# Shaping a minibinder against a bacterial extracellular matrix binding protein

The target is a bacterial extracellular matrix binding protein, possibly a single domain of it.

Target sequence: MLAQTVANVNTIKQTAQDLNQAMTQLKQGIADKDQTKANGNFVNADTDKQNAYNNAVAHAEQIISGTPNANVDPQQVAQALQQVNQAKGDLNGNHNLQVAKTMQIQPLISYQT

Starting minibinder, 71 residues: SEPNRMKLTRDVLEDILEIFDMLGGNPNIGFKVIKRELMRRAQPEDARKIEGVKSFDELKEVLKEIAKENQ

Structure prediction before any mutation:
Amino acid sequence: MLAQTVANVNTIKQTAQDLNQAMTQLKQGIADKDQTKANGNFVNADTDKQNAYNNAVAHAEQIISGTPNANVDPQQVAQALQQVNQAKGDLNGNHNLQVAKTMQIQPLISYQT
Amino acid sequence: SEPNRMKLTRDVLEDILEIFDMLGGNPNIGFKVIKRELMRRAQPEDARKIEGVKSFDELKEVLKEIAKENQ
């Protein structure tokens, strides 16, 4: 095999390995999507935070399925995972619930006299 | 033959077919990756045989047929 042919084959193998690893990480990053959406931190989150998470997961699922785009590189896959992680970290439902509990306790105490 | 593009000989395709088992857990991405790189790097006559392939399993079988033809 010519030296350039060996380099081409090695590049194909490395690209396949890198993309396979990135795809495995992306699949793992959305594996908990149903649990996340059932959690109070999602359910009580601001609507824009809910939408960002749902959109990031939908984008990840398009990459994983491969249906609309044949040319995805490992950096694009890693960026999709980062978007999922960022949107999940931005969910503020637990904060919103704590604020709501504080507001209900104060009015209830006020009316008991 | 283009000097920067490779003929898909039996030896080349045996090496490439080895990675199909690794990629079996991600068949859609495995198909896209191998097809994309082969279209970029293979001689035009070999690339034309791959261009219409639409699945992981179909690509594997087409590559085996090319290996037989090109020896």

All structures here are modeled, and every statement about binding is a prediction from those models rather than a measurement.

## The first helix and its flanking loops

Trial 1 makes the replacement L23S in the binder's first helix. Should the binder carry it, its affinity is predicted to fall below that of the parent sequence, meaning the best design so far. L23 rests against target A16 and N20, whereas serine only grazes N20. Binder I34 picks up target A16, but binder M22 leaves it, and binder N26 loses its hydrogen bonds to target N20 and K27. A small polar side chain probably covers this stretch of target helix too poorly.

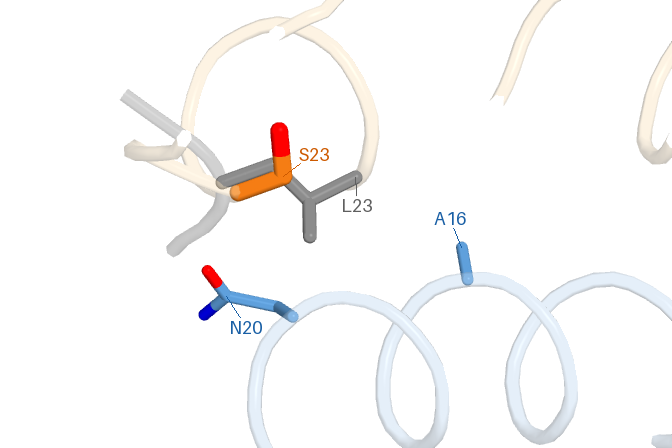
L23S beside target A16 and N20, with the old side chain gray, the new one orange and target residues blue. The close-ups each come from a single predicted structure, whose polar contacts are dashed; the description keeps to bonds found in a majority of the models.

Trial 2 pairs N26E, in the loop between the binder's first two helices, with R36W in the second helix. This variant is predicted to underperform the parent sequence. N26 hydrogen-bonds to target N20 and K27 and leans on M23, while glutamate finds no lasting partner. Tryptophan lies against target N71 but gives up the arginine's hydrogen bond to the V72 backbone. Either loss could account for the result.

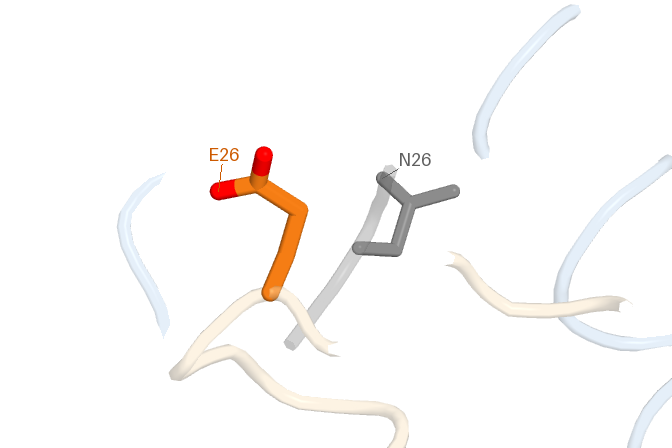
N26E, with the old binder laid onto the new pose and no target residue near enough to draw.

Trial 3 combines N4S, in the binder's N-terminal loop, with R41N in the second helix. Compared with the parent sequence, it shows a large loss of predicted affinity. N4 ordinarily touches target Q4, and R41 lies across target N8, T11 and I12, hydrogen-bonding to N8. The variant cannot be placed reliably on the target. Both new side chains are shorter and may fail to reach their partners.

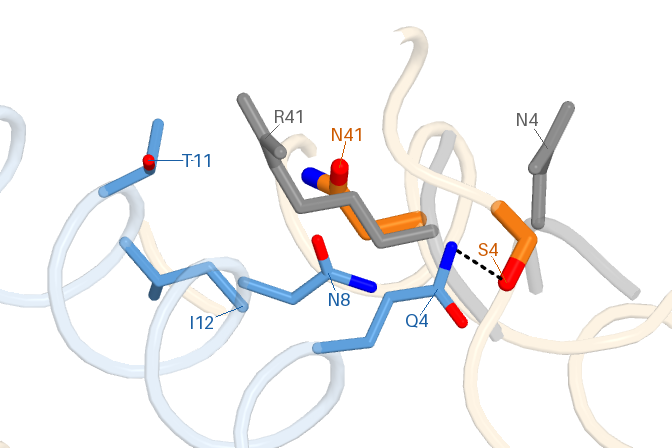
R41N and N4S with target Q4, N8, T11 and I12.

## Where the helices lie against the target

Trial 4 introduces E37R in the second helix. Carrying it, the binder is expected to bind less well than the parent sequence. Glutamate sits against target I12; arginine instead hydrogen-bonds to target T15, and binder M22 loses contact with target A16. The new hydrogen bond apparently does not repay the lost packing, although the reversed charge may matter too.

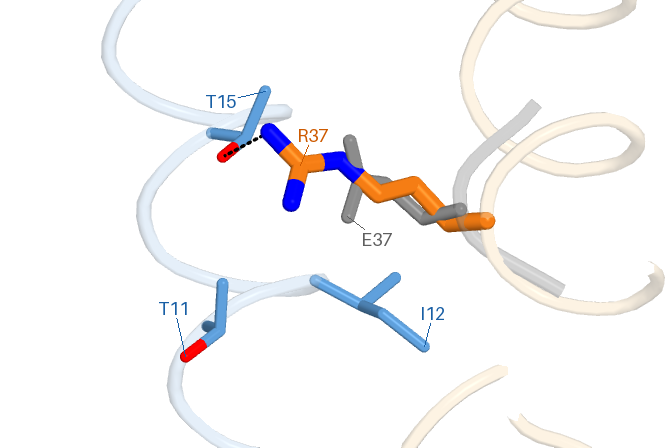
E37R with target T11, I12 and T15.

Trial 5 places L23I in the first helix, with an essentially neutral influence on predicted binding. Isoleucine keeps the contact with target A16 but not N20, and binder M6 gains target V9. Binder N26 loses the same hydrogen bonds as it did with L23S, which suggests that the serine's cost comes more from missing nonpolar bulk than from those bonds. The parent sequence keeps L23.

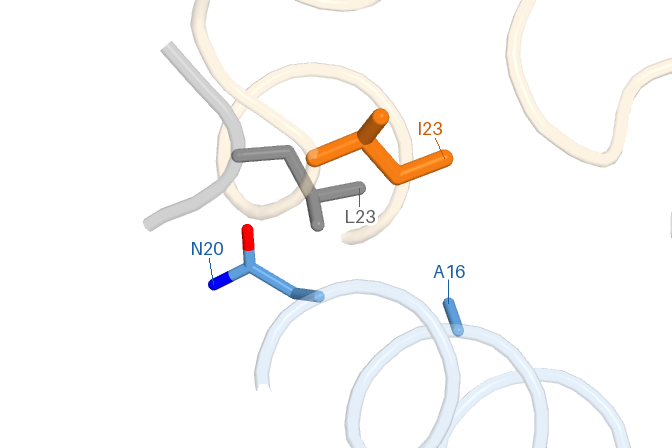
L23I with target A16 and N20.

Trial 6 makes M6T in the N-terminal loop and R41H in the second helix. Should the binder carry both, its predicted affinity will drop. Threonine retains the methionine's contact with target T5 and swaps packing against N8 for a hydrogen bond. Histidine still hydrogen-bonds to target N8 and touches N8 and I12, but misses T11. Reduced coverage is a plausible cause, at either position.

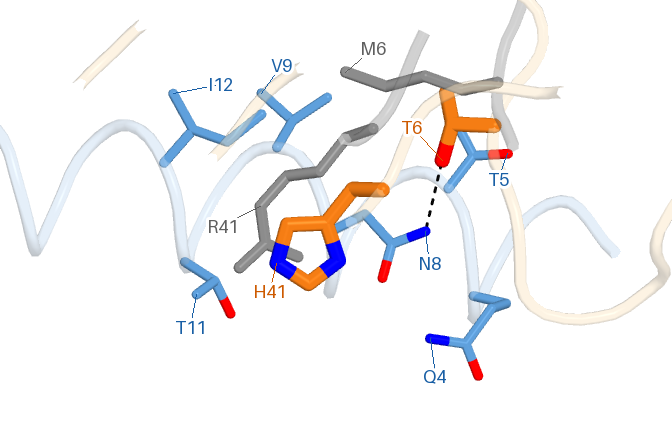
R41H and M6T with target Q4, T5, N8, V9, T11 and I12.

Trial 7 sets V12Y, in the first helix, and R36T, in the second, against the parent sequence, and the pair is predicted to underperform it badly. Binder V12 only brushes target M1, T5 and V9, while R36 hydrogen-bonds to the target's V72 backbone. No dependable arrangement emerges for the variant. Tyrosine may be too large for the space, and threonine is probably too short to reach the target loop.

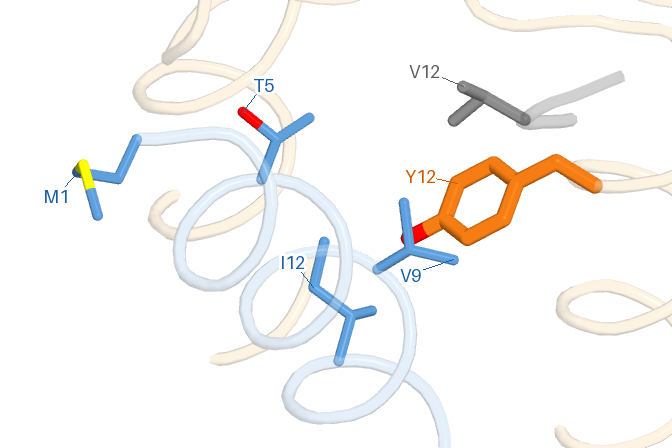
V12Y with target M1, T5, V9 and I12.

Trial 8 brings together M6E in the N-terminal loop and E37K in the second helix. Relative to the parent sequence, computed affinity falls steeply. M6 normally lies on target T5 and N8, and E37 on target I12, but the variant's placement is too uncertain to give new contacts. One replacement puts a charge against an uncharged patch and the other reverses a charge, so either may contribute.

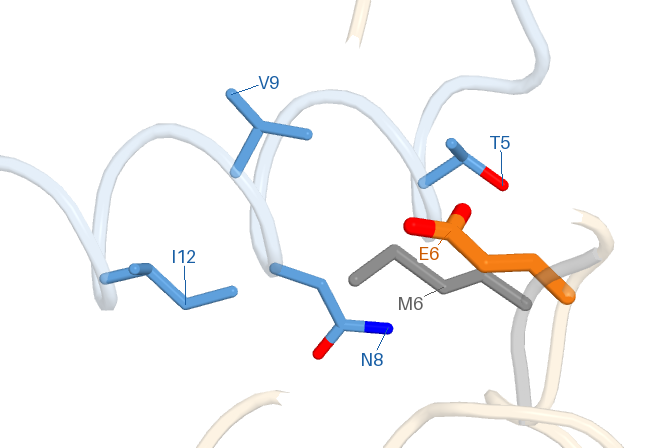
M6E, with the variant laid onto the earlier design's pose, beside target T5, N8, V9 and I12.

Trial 9 makes D15A in the first helix and E37L in the second. With these, the binder is predicted to bind much like the parent sequence. Alanine keeps the aspartate's contact with target V9. The binder shifts, and L37 meets target T15, A16 and V72 where glutamate met I12. Binder R36 adds a hydrogen bond to the target's A70 backbone, but binder M22 and L23 leave target A16, and N26 loses its bond to target K27. Gains and losses seem to cancel, and neither replacement is kept.

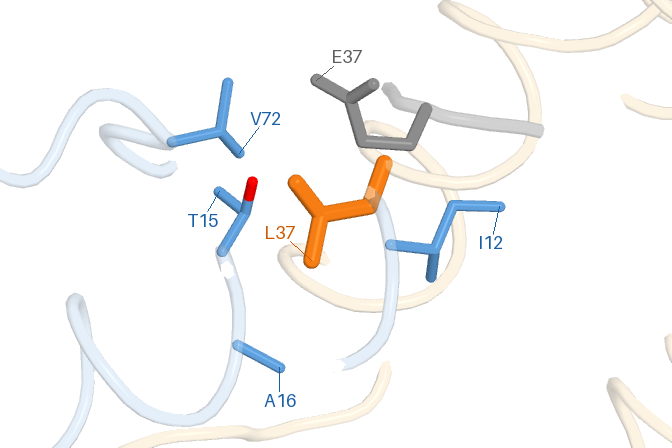
E37L with target I12, T15, A16 and V72.

## Along the target's N-terminal helix

Trial 10 puts V12L in the first helix, a replacement that strongly disfavors binding in the model. Valine lies at the fringe of target M1, T5 and V9, and with leucine the complex has no trustworthy geometry. Such light contacts do not explain so large an effect. Together with the tyrosine variant, the result hints that this position has little room for a larger side chain.

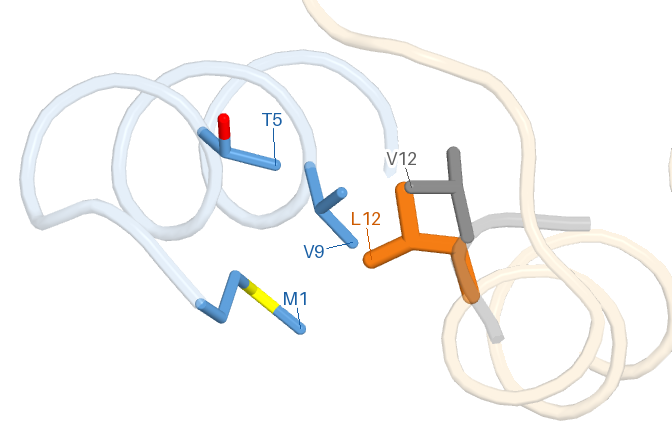
V12L with target M1, T5 and V9.

Trial 11 combines V12A with V33S in the second helix. Should the binder take both, its affinity is expected to decline. Alanine still skims target T5 and V9. Binder V33 covers target A16 and L19, whereas serine sits by target D73, which also forms a salt bridge with binder R36. Binder I34 gains target T15 and A16, but N26 loses its bonds to target N20 and K27. Removing valine from a hydrophobic patch is a likely cost, though V12A may share the blame.

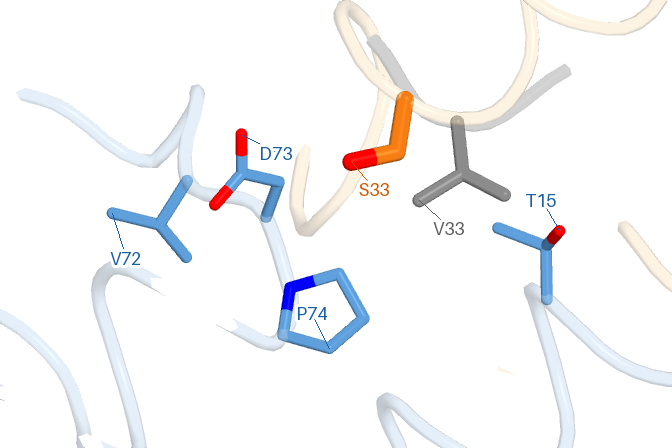
V33S, with the old binder laid onto the new pose, beside target T15, V72, D73 and P74.

Trial 12 joins I19W in the first helix to R41N in the second, and the pair stands far below the parent sequence in predicted binding. I19 rests on target K13, and R41 on target N8, T11 and I12. The variant settles into no credible binding mode. Tryptophan could crowd the facing helices, but R41N also appears in trial 3 with a similar result, so it may be enough by itself.

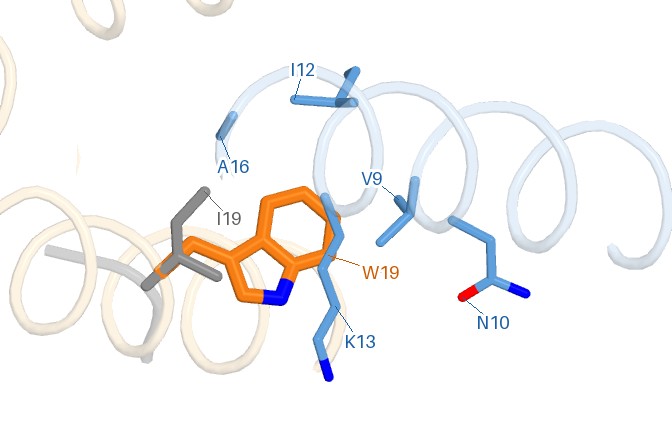
I19W with target V9, N10, I12, K13 and A16.

Trial 13 makes R41L alone in the second helix. In comparison with the parent sequence, the binder shows a gain in predicted affinity. Leucine covers target N8, T11 and I12 as arginine did, and hydrogen-bonds to N8 through its backbone. Binder M6 gains target V9, and M22 gains target K13 and a backbone hydrogen bond to N20, although binder L23 lets go of N20. The site seems to use mainly the arginine's hydrocarbon stem, which leucine can replace without bringing a charge to the interface. R41L joins the parent sequence.

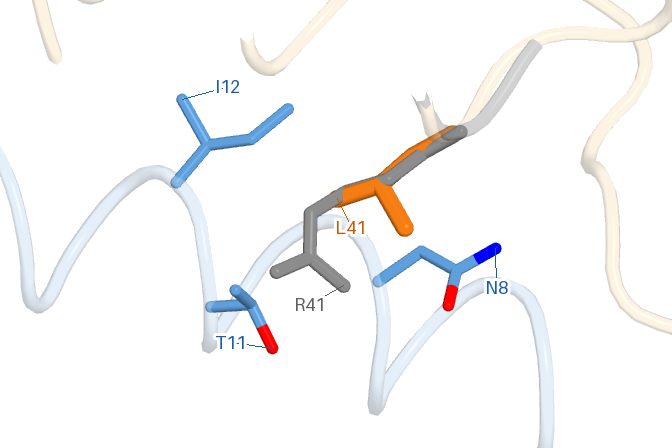
R41L, with the old binder laid onto the new pose, beside target N8, T11 and I12.

## The rim and the patch around target I12

Trial 14 introduces D11Y in the first helix and N28F at the start of the second. Carrying them, the binder is predicted to bind worse than the new parent sequence. D11 just reaches target M1, and tyrosine holds no consistent contact. N28 lightly touches target A70 in this parent, and phenylalanine does no more at G66. Both rings probably remain exposed at the rim, but the contacts say little about why the outcome worsens.

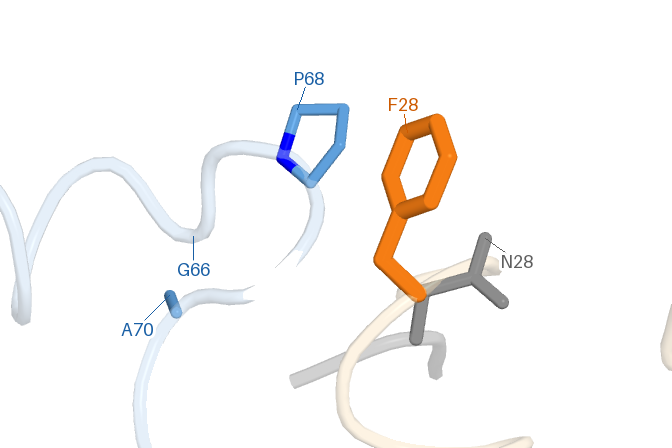
N28F with target G66, P68 and A70.

Trial 15 makes P3A in the N-terminal loop and I16L in the first helix, which together favor predicted binding. P3 grazes target Q4, and alanine has no stable partner. L16 sits on target I12, as isoleucine did. Elsewhere, binder V12 closes onto target V9, and binder N28 and K32 hydrogen-bond to the target backbone at S65 and G66, respectively, while M22 leaves target K13. A differently branched side chain or a freer loop may seat the binder better; this trial cannot separate them. Both replacements are carried forward.

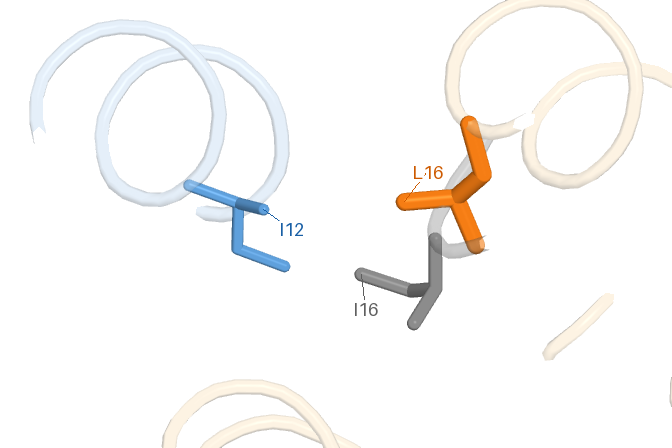
I16L with target I12.

## The two ends of the helical contact

Trial 16 pairs L23Y in the first helix with L41H in the second. Should the binder carry these, its modeled affinity will fall far below that of the parent sequence. Tyrosine extends the leucine's contact with target A16 to N20 and hydrogen-bonds to the backbone there. Histidine, like leucine, touches target N8, T11 and I12. However, binder D15 leaves target V9, and N26 loses target N20 and M23. The tyrosine ring may disturb the neighboring loop, or polar histidine may suit the I12 patch poorly.

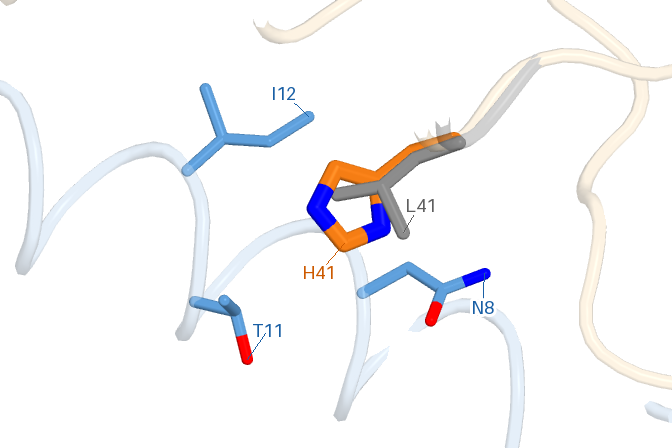
L41H with target N8, T11 and I12.

Trial 17 tests M6N in the N-terminal loop, and it is predicted to trail the parent sequence by a wide margin. Methionine now spans target T5, N8 and V9, whereas the asparagine variant yields no convincing complex. Because this replacement stands alone, it points directly to position 6. A long, flexible, nonpolar side chain probably follows this surface in a way that a short amide cannot.

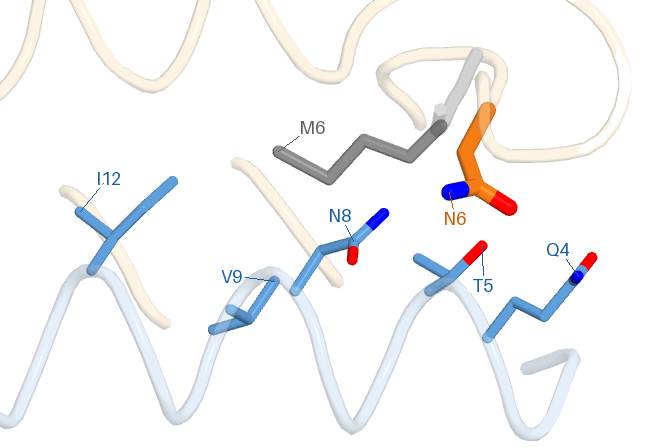
M6N with target Q4, T5, N8, V9 and I12.

Trial 18 makes L41I in the second helix. Next to the parent sequence, the binder shows a severe loss of computed affinity. Leucine fits over target N8, T11 and I12, but with its isomer the binder cannot be positioned with any assurance. Hydrophobicity alone therefore seems insufficient. Isoleucine branches closer to the backbone, which may spoil the fit here even though position 23 tolerated the same exchange.

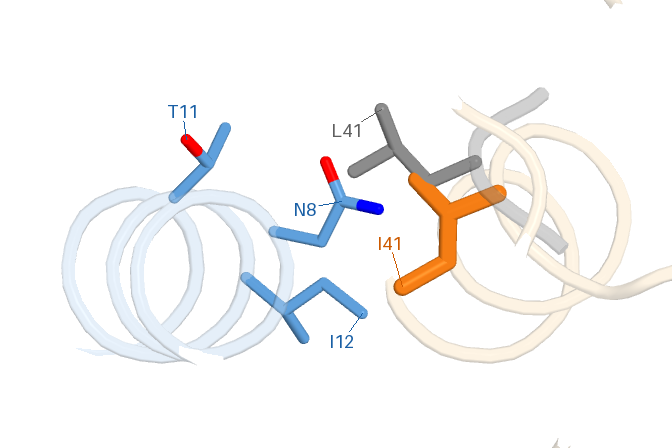
L41I with target N8, T11 and I12.

Trial 19 combines L23Y in the first helix with E37L in the second. Carrying both, the binder is expected to bind far worse than the parent sequence. Tyrosine keeps the contact with target A16, and L37 presses on target T11, I12 and T15, which glutamate only skimmed. Binder K32 and V33 also gain target N71. Yet binder M22 loses its backbone bond to target N20, and N26 loses target M23 and K27. Both tyrosine variants disturb N26, which casts suspicion on L23Y without isolating it.

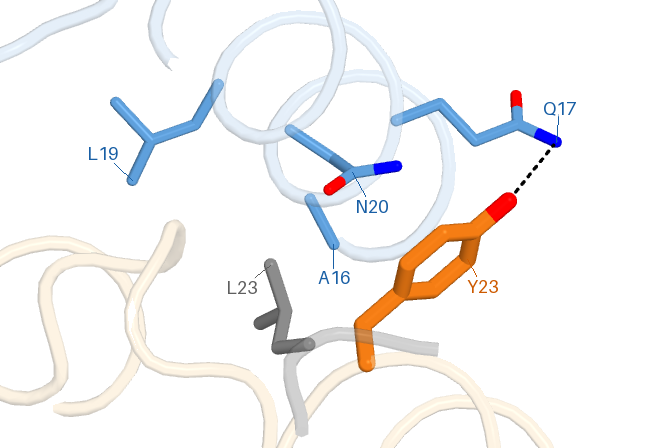
L23Y with target A16, Q17, L19 and N20.

## The interface as a whole

The best design comes from trial 15 and carries P3A, I16L and R41L. It is predicted to bind far better than the starting design, and its interface is modeled with confidence.

Final sequence: SEANRMKLTRDVLEDLLEIFDMLGGNPNIGFKVIKRELMRLAQPEDARKIEGVKSFDELKEVLKEIAKENQ

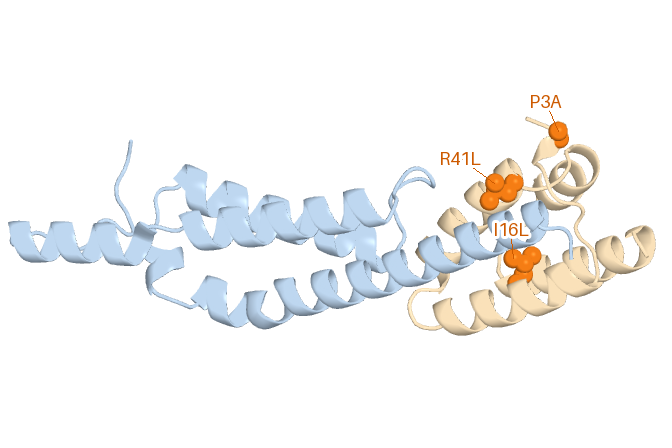
The final complex, with the target pale blue, the binder pale orange and side chains that differ from the start as orange spheres.

The predictions favor a closely fitted, largely nonpolar face along the target's N-terminal helix. Target I12 is its center, surrounded by binder L16, I19, I34, L38 and L41. Toward one end, binder M6, V12 and D15 meet target V9. Toward the other, binder M22 and L23 cover target A16, while I29 and V33 cover target L19. The single replacements give the clearest preferences: leucine over arginine or isoleucine at binder position 41, methionine over asparagine at 6, valine over leucine at 12, and leucine or isoleucine over serine at 23.

Around that face, the favored design keeps polar groups that can hydrogen-bond. Binder N26 reaches target N20 and K27, and binder N28, K32 and R36 engage the target backbone at S65, G66, A70 and V72. Support for these is less direct, since N26, N28 and R36 change only in paired replacements and K32 is never varied.

The predictions argue against shorter polar side chains at binder positions 6, 23 and 41, added bulk at 12 and positive charge at 37. Variants with a new aromatic ring also fare poorly, though each has a second replacement. Extra contacts often come at the expense of others, so what the models favor for this target is aliphatic side chains of matching shape that leave the surrounding hydrogen bonds in place.